The target is a GTA-gp10 family protein from Alicyclobacillus.

Target sequence: MPVSDVRVKPIPITLEKERTLKYDLNAFAELEERFGTVQQAFDELQKQKLKAVRAIVWAGLIHEDPKLTERQVGSMLSFADLTGILPAVTEAITAALPKASEDATEKNS

Starting binder sequence: SSLKDILKVLLENDDMSNEEHEEIVNGLKQHGYSPEEIKLIQLMASYMKELSEKERKEFVKEQKKERPDLKEALDEIFEILKNQ

Predicted starting complex, target first:
Amino acid sequence: MPVSDVRVKPIPITLEKERTLKYDLNAFAELEERFGTVQQAFDELQKQKLKAVRAIVWAGLIHEDPKLTERQVGSMLSFADLTGILPAVTEAITAALPKASEDATEKNS
Amino acid sequence: SSLKDILKVLLENDDMSNEEHEEIVNGLKQHGYSPEEIKLIQLMASYMKELSEKERKEFVKEQKKERPDLKEALDEIFEILKNQ
């Protein structure tokens, strides 16, 4: 039987050091707490709101560094980092929730 | 709508609906900006709101070097934020 790799694929990024983005259940719980729903987090990301971008990036980093704060993430992100990181964030979130992300993308398209 | 009017709405509307956001995006498209440039303009606007005027001046100076095609948008954002 061919075995599909069901593990969520971490997405490499370069910040103050090499890190990965991964949206697991803990990440999505944090997004739900902050935004009410994961869909609302996506809507805020689409509008390029800086506080939403920071919170979403932070949620994707805590799998490797659970003590990281949003303020620390803000200190690590130059403007150049922000422009480079958004495609990786989108890819990582899409990889974690294919059905929910596909529905959200279709509505926003 | 003028570029200034569009950027004013973008900068002043913290609780923009998805429909309002699409109107902003469409207005920027009509001014000749690509989808990538529109995303960048939005991010620049959001970023500059968090800066002091001195920091904004330096940011605009550096971004004009990196992205001279966005100088008009950067100048308008700077002026709108300065006058608030």

All structures and binding outcomes here are computed rather than measured.

## Variant 1

What's the verdict on N18D with H21L?

Prediction: Unfavourable, with much weaker binding.

In the binder's helix 2, Asn18 hydrogen-bonds to target Lys47, and His21 rests against the same lysine. With both replaced, no reliable bound structure emerges, and either replacement could be responsible. The starting design remains the incumbent, the best so far and the base for the next variant.

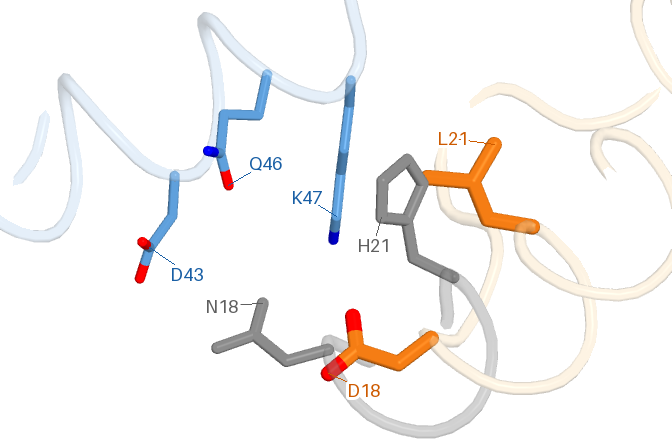
N18D and H21L by target Asp43, Gln46 and Lys47, with old side chains gray, new ones orange and target residues blue. Here and below, any dashes link polar atoms that lie close in one sampled model; the text follows the consensus of the predictions, so the two can differ.

## Variant 2

Would L43F be preferred over the incumbent for engaging the target?

Prediction: No, the incumbent binds far better.

Binder Leu43, in helix 3, nestles against target Phe79, Leu82 and Thr83. Phenylalanine is also hydrophobic, yet it leaves the binder's placement uncertain, suggesting that a broad, rigid ring fits this patch poorly.

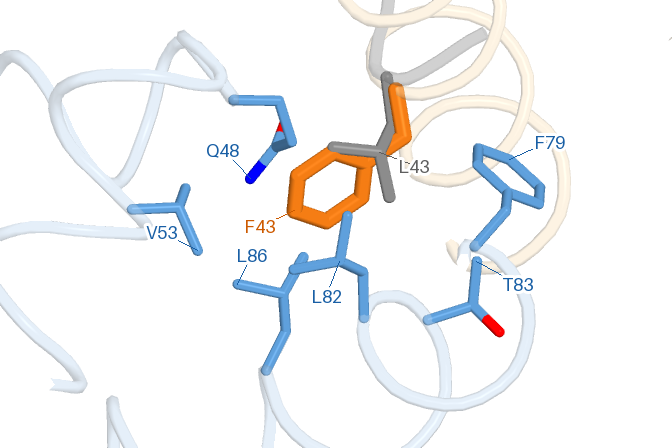
L43F with target Phe79, Leu82, Thr83 and their neighbours.

## Variant 3

Is binding enhanced by N18H?

Prediction: No, diminished.

Binder Asn18's hydrogen bond to target Lys47 disappears, and histidine finds no lasting partner. Binder Ser46 gains a hydrogen bond to the backbone of target Gln48, apparently too little to compensate.

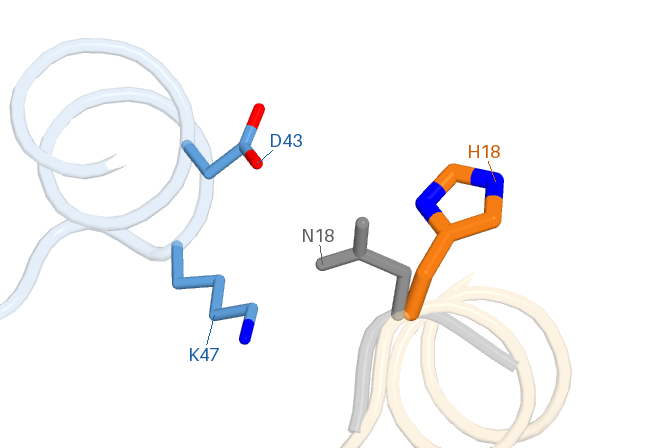
N18H beside target Asp43 and Lys47.

## Variant 4

How does E50V stack up against the incumbent on binding?

Prediction: Ahead of it.

Glu50, in binder helix 3, only grazes target Leu50, whereas valine packs against it. A nonpolar side chain is probably better company for leucine than a charged one.

Binder Ser46 also settles against target Leu50, moving its hydrogen bond from that residue's backbone to the backbone of target Gln48, and binder Asn18 gains contact with target Asp43. E50V is carried forward.

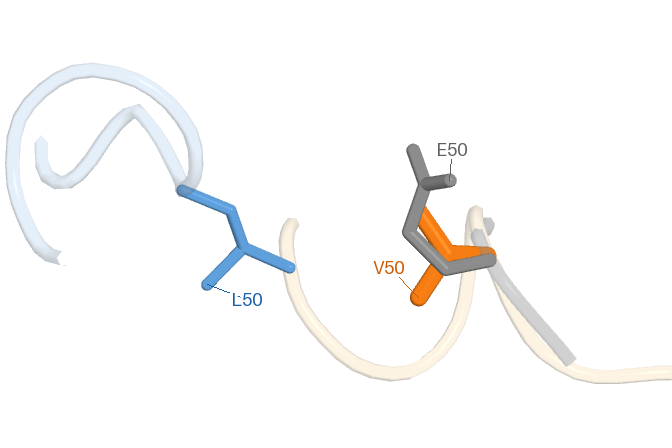
E50V beside target Leu50.

## Variant 5

What's the verdict on S17Y, M44Y and Y47W together?

Prediction: Unfavourable, with far weaker binding.

Binder Met44 and Tyr47, in helix 3, both lean on target Phe79, while the binder's loop residue Ser17 brushes target Lys47. Enlarging all three leaves no dependable complex. Crowding is plausible, but no single replacement can be blamed.

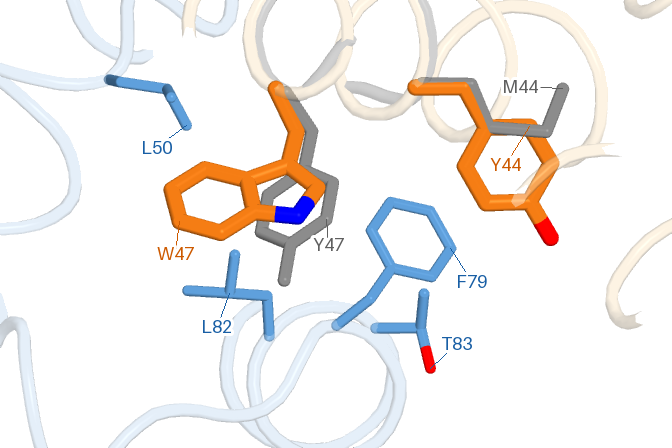
Y47W and M44Y laid onto the earlier design's pose, near target Leu50, Phe79, Leu82 and Thr83.

## Variant 6

Would a variant with K39Q, L43Y and M44A be preferred over the incumbent?

Prediction: No, the incumbent binds better.

All three sit in binder helix 3. Lys39 skims target Gln48, whereas glutamine meets target Leu86. Tyr43 keeps target Phe79 and Leu82 but trades Thr83 for Leu50 and Val53, and Ala44 still touches Phe79.

The cost may lie elsewhere: binder Tyr47 loses target Phe79, and binder Asn18 loses its packing and hydrogen bond with target Asp43.

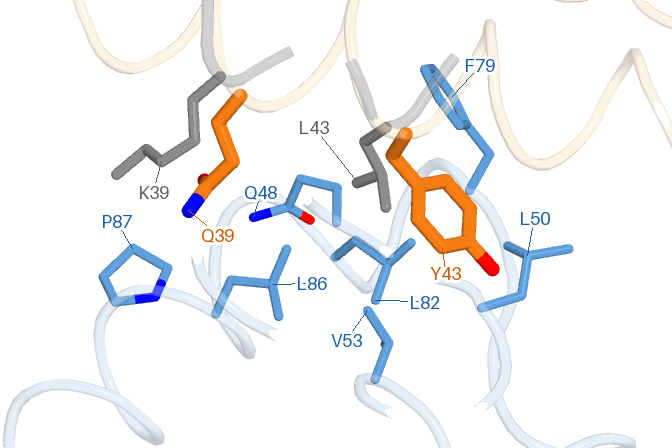
L43Y and K39Q among target residues including Leu50, Val53, Phe79, Leu82 and Leu86.

## Variant 7

Is binding enhanced by combining V9A, H21F and Q42A?

Prediction: Yes, enhanced.

Where binder His21 touches target Lys47, phenylalanine spans Gln46 as well. Both target side chains have polar tips on hydrocarbon stems, which a nonpolar ring can cover. On the binder's helix 3, Ala42 retains glutamine's contact with target Gln48, and position 9 in helix 1 has no stable target contact before or after.

Phe21 is a tempting explanation, but its effect is not isolated. All three replacements enter the incumbent.

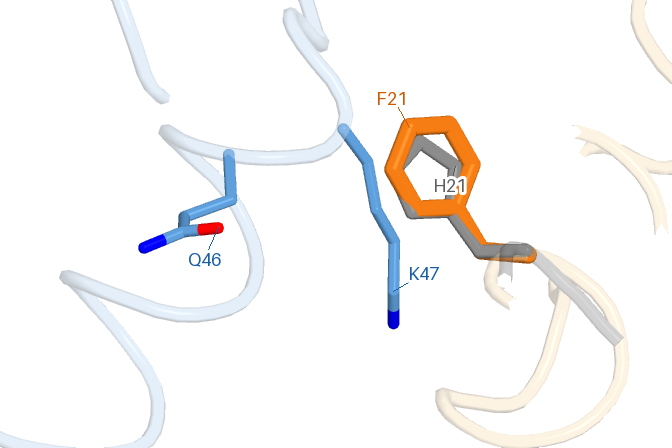
H21F beside target Gln46 and Lys47.

## Variant 8

How does Y47W with A73V compare with the incumbent on binding?

Prediction: It comes out ahead.

Binder Tyr47 lies against target Phe79, and tryptophan extends that contact to Leu50, Ser78 and Leu82. Its larger ring system seems suited to this mostly hydrophobic surface, so variant 5 does not rule it out. Binder position 73, in helix 5, makes no persistent target contact as either residue, though it could contribute indirectly. Both replacements are kept.

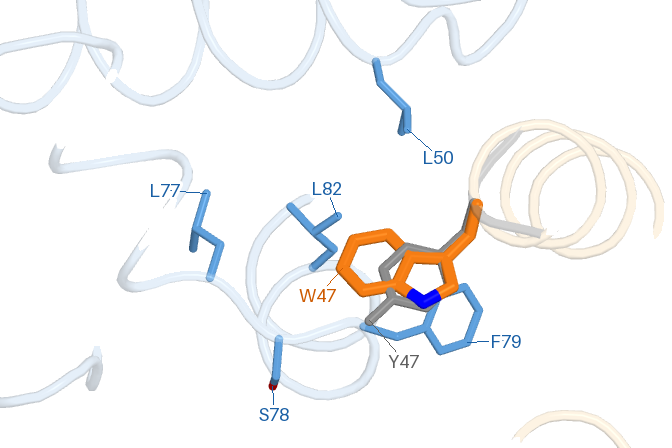
Y47W with target Leu50, Leu77, Ser78, Phe79 and Leu82.

## Variant 9

What's the verdict on F21Q?

Prediction: Unfavourable, as binding weakens sharply.

Without binder Phe21 lying across target Gln46 and Lys47, the complex has no well-defined arrangement. Flexible, polar glutamine is probably a poor substitute for the ring's flat face.

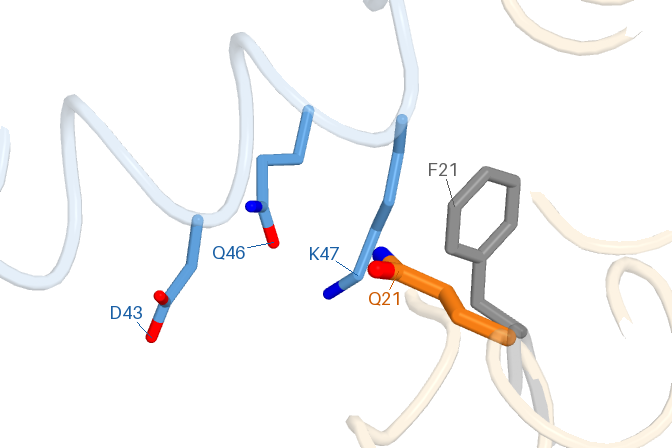
F21Q laid onto the earlier design's pose, near target Asp43, Gln46 and Lys47.

## Variant 10

Would S17D, L43Q and F59L together be preferred over the incumbent?

Prediction: No, the incumbent binds much better.

Binder Leu43 now contacts target Gln48, Phe79 and Leu82, and binder Phe59 reaches Phe79 from helix 4. The variant cannot be placed reliably. Thinning the hydrophobic cover on Phe79 may explain this, though the new charge at binder position 17, near target Lys47, could also matter.

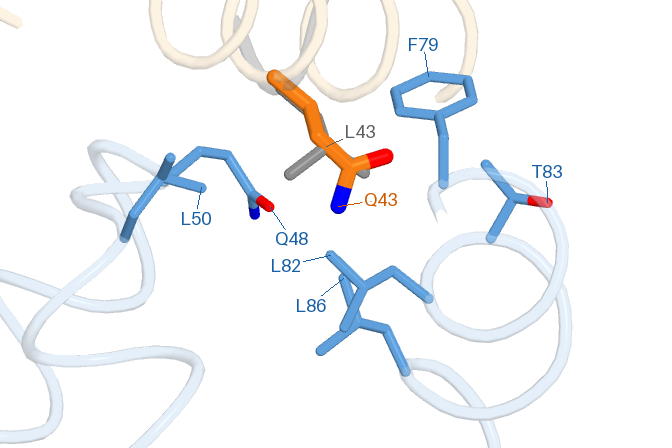
L43Q laid onto the earlier design's pose, near target residues including Gln48, Phe79 and Leu82.

## Variant 11

Is binding enhanced by M44L with S46Y?

Prediction: No, greatly diminished.

Binder Ser46 tucks against target Leu50 and hydrogen-bonds to the Gln48 backbone, while binder Met44 touches target Phe79. No convincing complex forms after the swap. Tyrosine holds its hydroxyl much farther out than serine and may not fit, but branched Leu44 could share the blame.

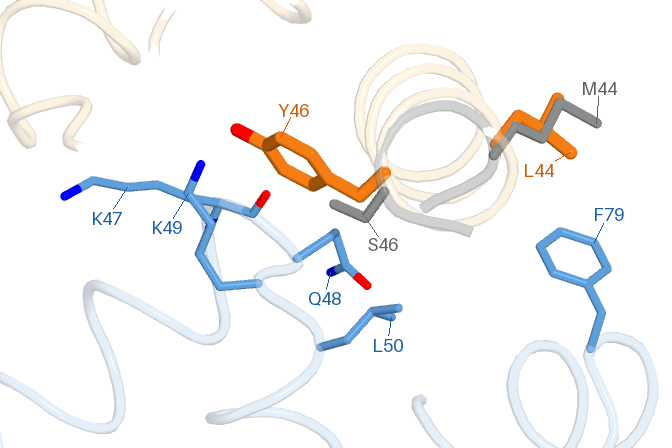
S46Y and M44L laid onto the earlier design's pose, near target Lys47 through Leu50 and Phe79.

## Variant 12

How does the combination of M16T, F59Q and Q63W stack up on binding?

Prediction: Far behind the incumbent.

The binder's loop residue Met16 hydrogen-bonds through its backbone to target Lys47, and its helix 4 residues Phe59 and Gln63 press on target Phe79. The variant has no clear docking position, and disruption at either site could be the cause.

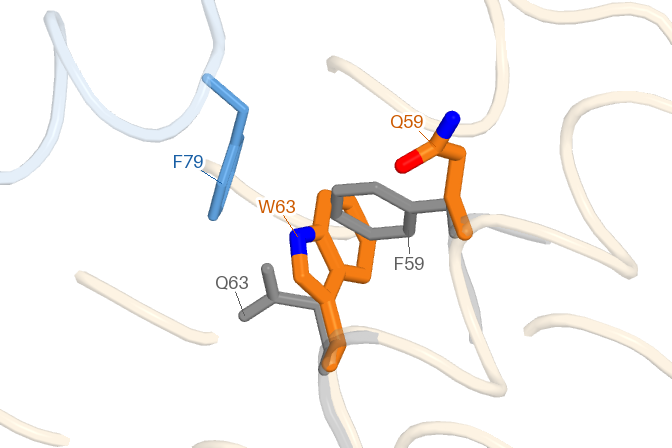
Q63W and F59Q laid onto the earlier design's pose, beside target Phe79.

## Variant 13

What's the verdict on F21Y with L40H?

Prediction: Unfavourable, with binding greatly reduced.

Binder Phe21 covers target Gln46 and Lys47, and Leu40 in binder helix 3 touches target Phe79. In the variant the binder shifts, neither new residue holds a target contact, and binder Asn18 stops packing against target Asp43. Both replacements add polarity where nonpolar surfaces may be preferred.

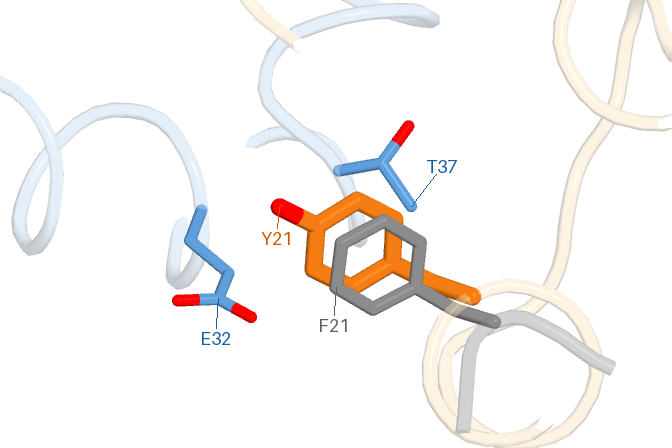
F21Y with the old binder laid onto the new pose, showing target Glu32 and Thr37.

## Variant 14

Would L43F be preferred over the present incumbent?

Prediction: No, the incumbent binds far better.

Replacing binder Leu43, which sits against target Gln48, Phe79 and Leu82, again leaves the complex unresolved. The same result in two backgrounds suggests that shape matters here along with hydrophobicity.

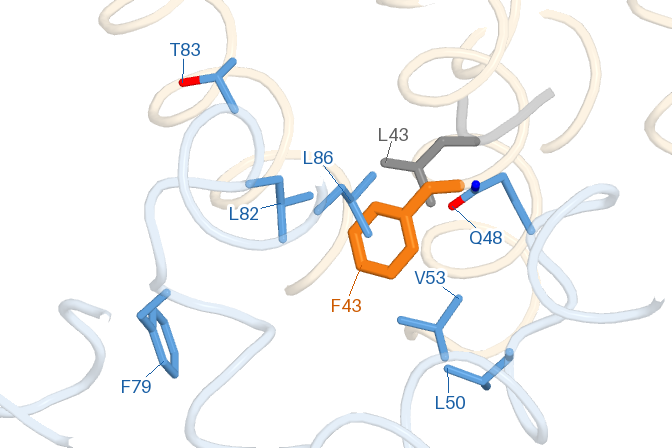
L43F with target Gln48, Phe79, Leu82 and their neighbours.

## Variant 15

Is binding enhanced by N13P, S17H and A42I together?

Prediction: No, sharply diminished.

In the binder's loop, Pro13 loses asparagine's faint contact with target Lys49, and His17 grazes target Lys47 as serine does. Binder Ile42, like alanine, contacts target Gln48. These modest changes hardly explain the drop, though binder Asn18's loss of its hydrogen bond and packing with target Asp43 may contribute.

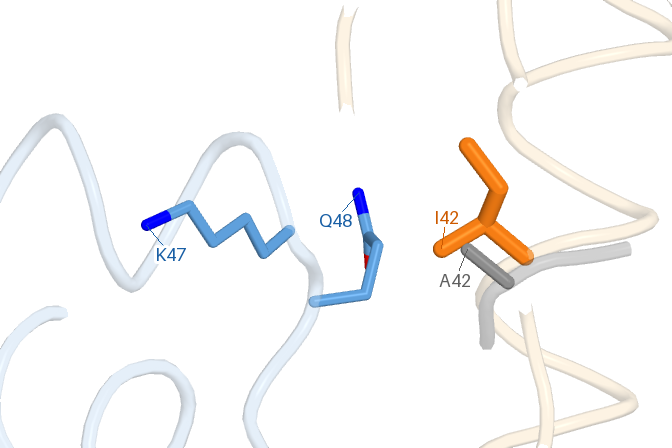
A42I beside target Lys47 and Gln48.

## Variant 16

How does a variant with S17D, F21Q and Q63F compare on binding?

Prediction: It trails the incumbent by a long way.

The binder docks differently. Its positions 17 and 21 lose touch with the target's Gln46 and Lys47 region, and position 63 leaves target Phe79 for Leu97 and Pro98. Since F21Q alone is predicted to be very damaging, this says little about the other replacements.

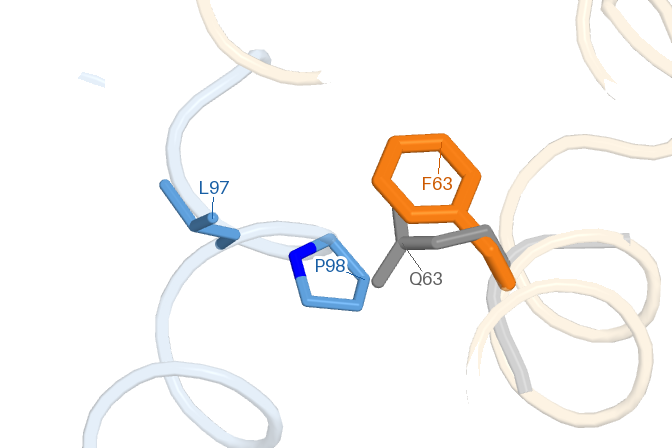
Q63F with the old binder laid onto the new pose, showing target Leu97 and Pro98.

## Variant 17

What's the verdict on N18L?

Prediction: Unfavourable, with much weaker binding.

Binder Asn18 hydrogen-bonds to target Asp43 and Lys47, a natural job for an amide, which can donate to an acid and accept from an amine. Leucine's side chain is similar in size but can do neither, which likely explains why no trustworthy complex emerges.

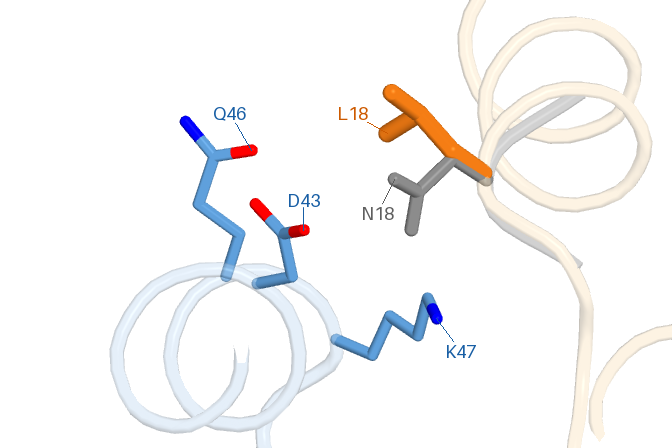
N18L laid onto the earlier design's pose, near target Asp43, Gln46 and Lys47.

## Variant 18

Would N18D, W47Y and V50E together be preferred over the incumbent?

Prediction: No, the incumbent binds much better.

Binder Asp18 forms a salt bridge with target Lys47 but loses target Asp43, perhaps through charge repulsion. Binder Tyr47 keeps target Leu50, Phe79 and Leu82 but not Ser78, and binder Glu50 still touches Leu50. Binder Phe21 also slips off target Gln46. The salt bridge does not rescue the combination, and the individual costs cannot be separated.

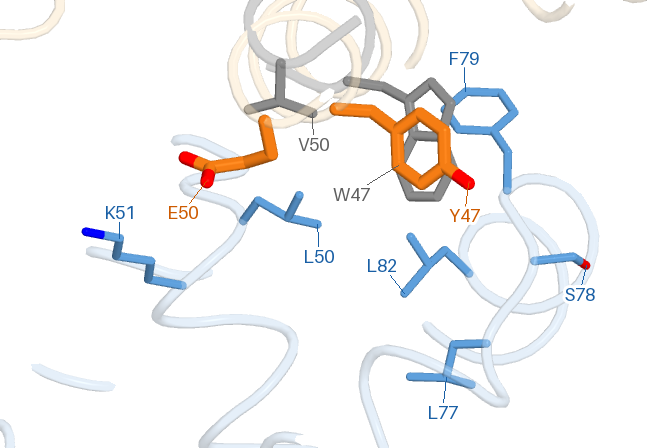
W47Y and V50E near target residues including Leu50, Ser78, Phe79 and Leu82.

## Variant 19

Is binding enhanced by F21A?

Prediction: No, greatly diminished.

Trimming binder Phe21 to a methyl group removes the ring that covers target Gln46 and Lys47, and the binder's position becomes uncertain. As with F21Q, the ring itself appears to matter.

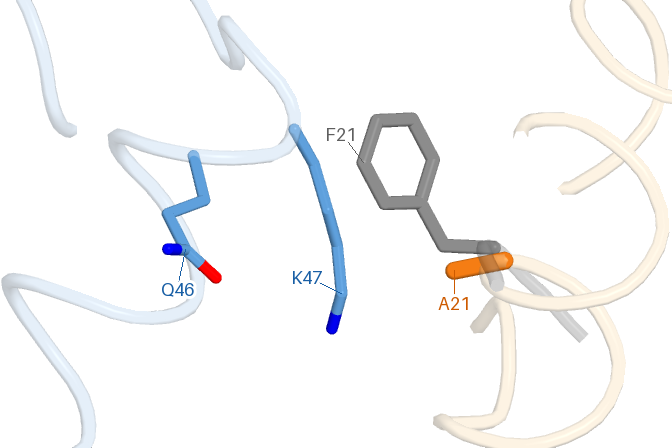
F21A laid onto the earlier design's pose, beside target Gln46 and Lys47.

## What this target wants

The best design overall is variant 8, which carries V9A, H21F, Q42A, Y47W, E50V and A73V. It is predicted to bind far better than the start, with a confidently modelled interface.

Final sequence: SSLKDILKALLENDDMSNEEFEEIVNGLKQHGYSPEEIKLIALMASWMKVLSEKERKEFVKEQKKERPDLKEVLDEIFEILKNQ

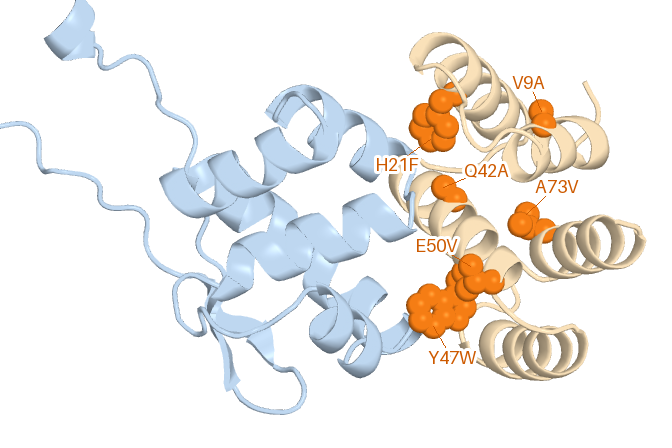
The final complex, with the target pale blue, the binder pale orange and side chains that differ from the start as orange spheres.

The predictions favour a largely hydrophobic cradle for target Phe79, built from binder Leu40, Leu43, Met44, Trp47, Phe59 and Gln63. Leucine is the best residue tried at binder position 43, and tryptophan looks well suited to 47, although its gain comes together with A73V. Target Leu50 favours a nonpolar partner such as binder Val50. Small binder residues, Ala42 and Ser46, sit against target Gln48, with the serine hydrogen-bonding to its backbone.

On the target's polar patch of Asp43, Gln46 and Lys47, the predictions favour an amide at binder position 18 to bridge the opposite charges and a nonpolar aromatic ring at 21. The backbone of binder Met16 also holds Lys47.

They argue most directly against phenylalanine at binder position 43, histidine or leucine at 18, and removing the ring at 21. Polar replacements around target Phe79 and extra bulk at binder positions 42, 44 and 46 also look risky, though that evidence comes only from combined replacements.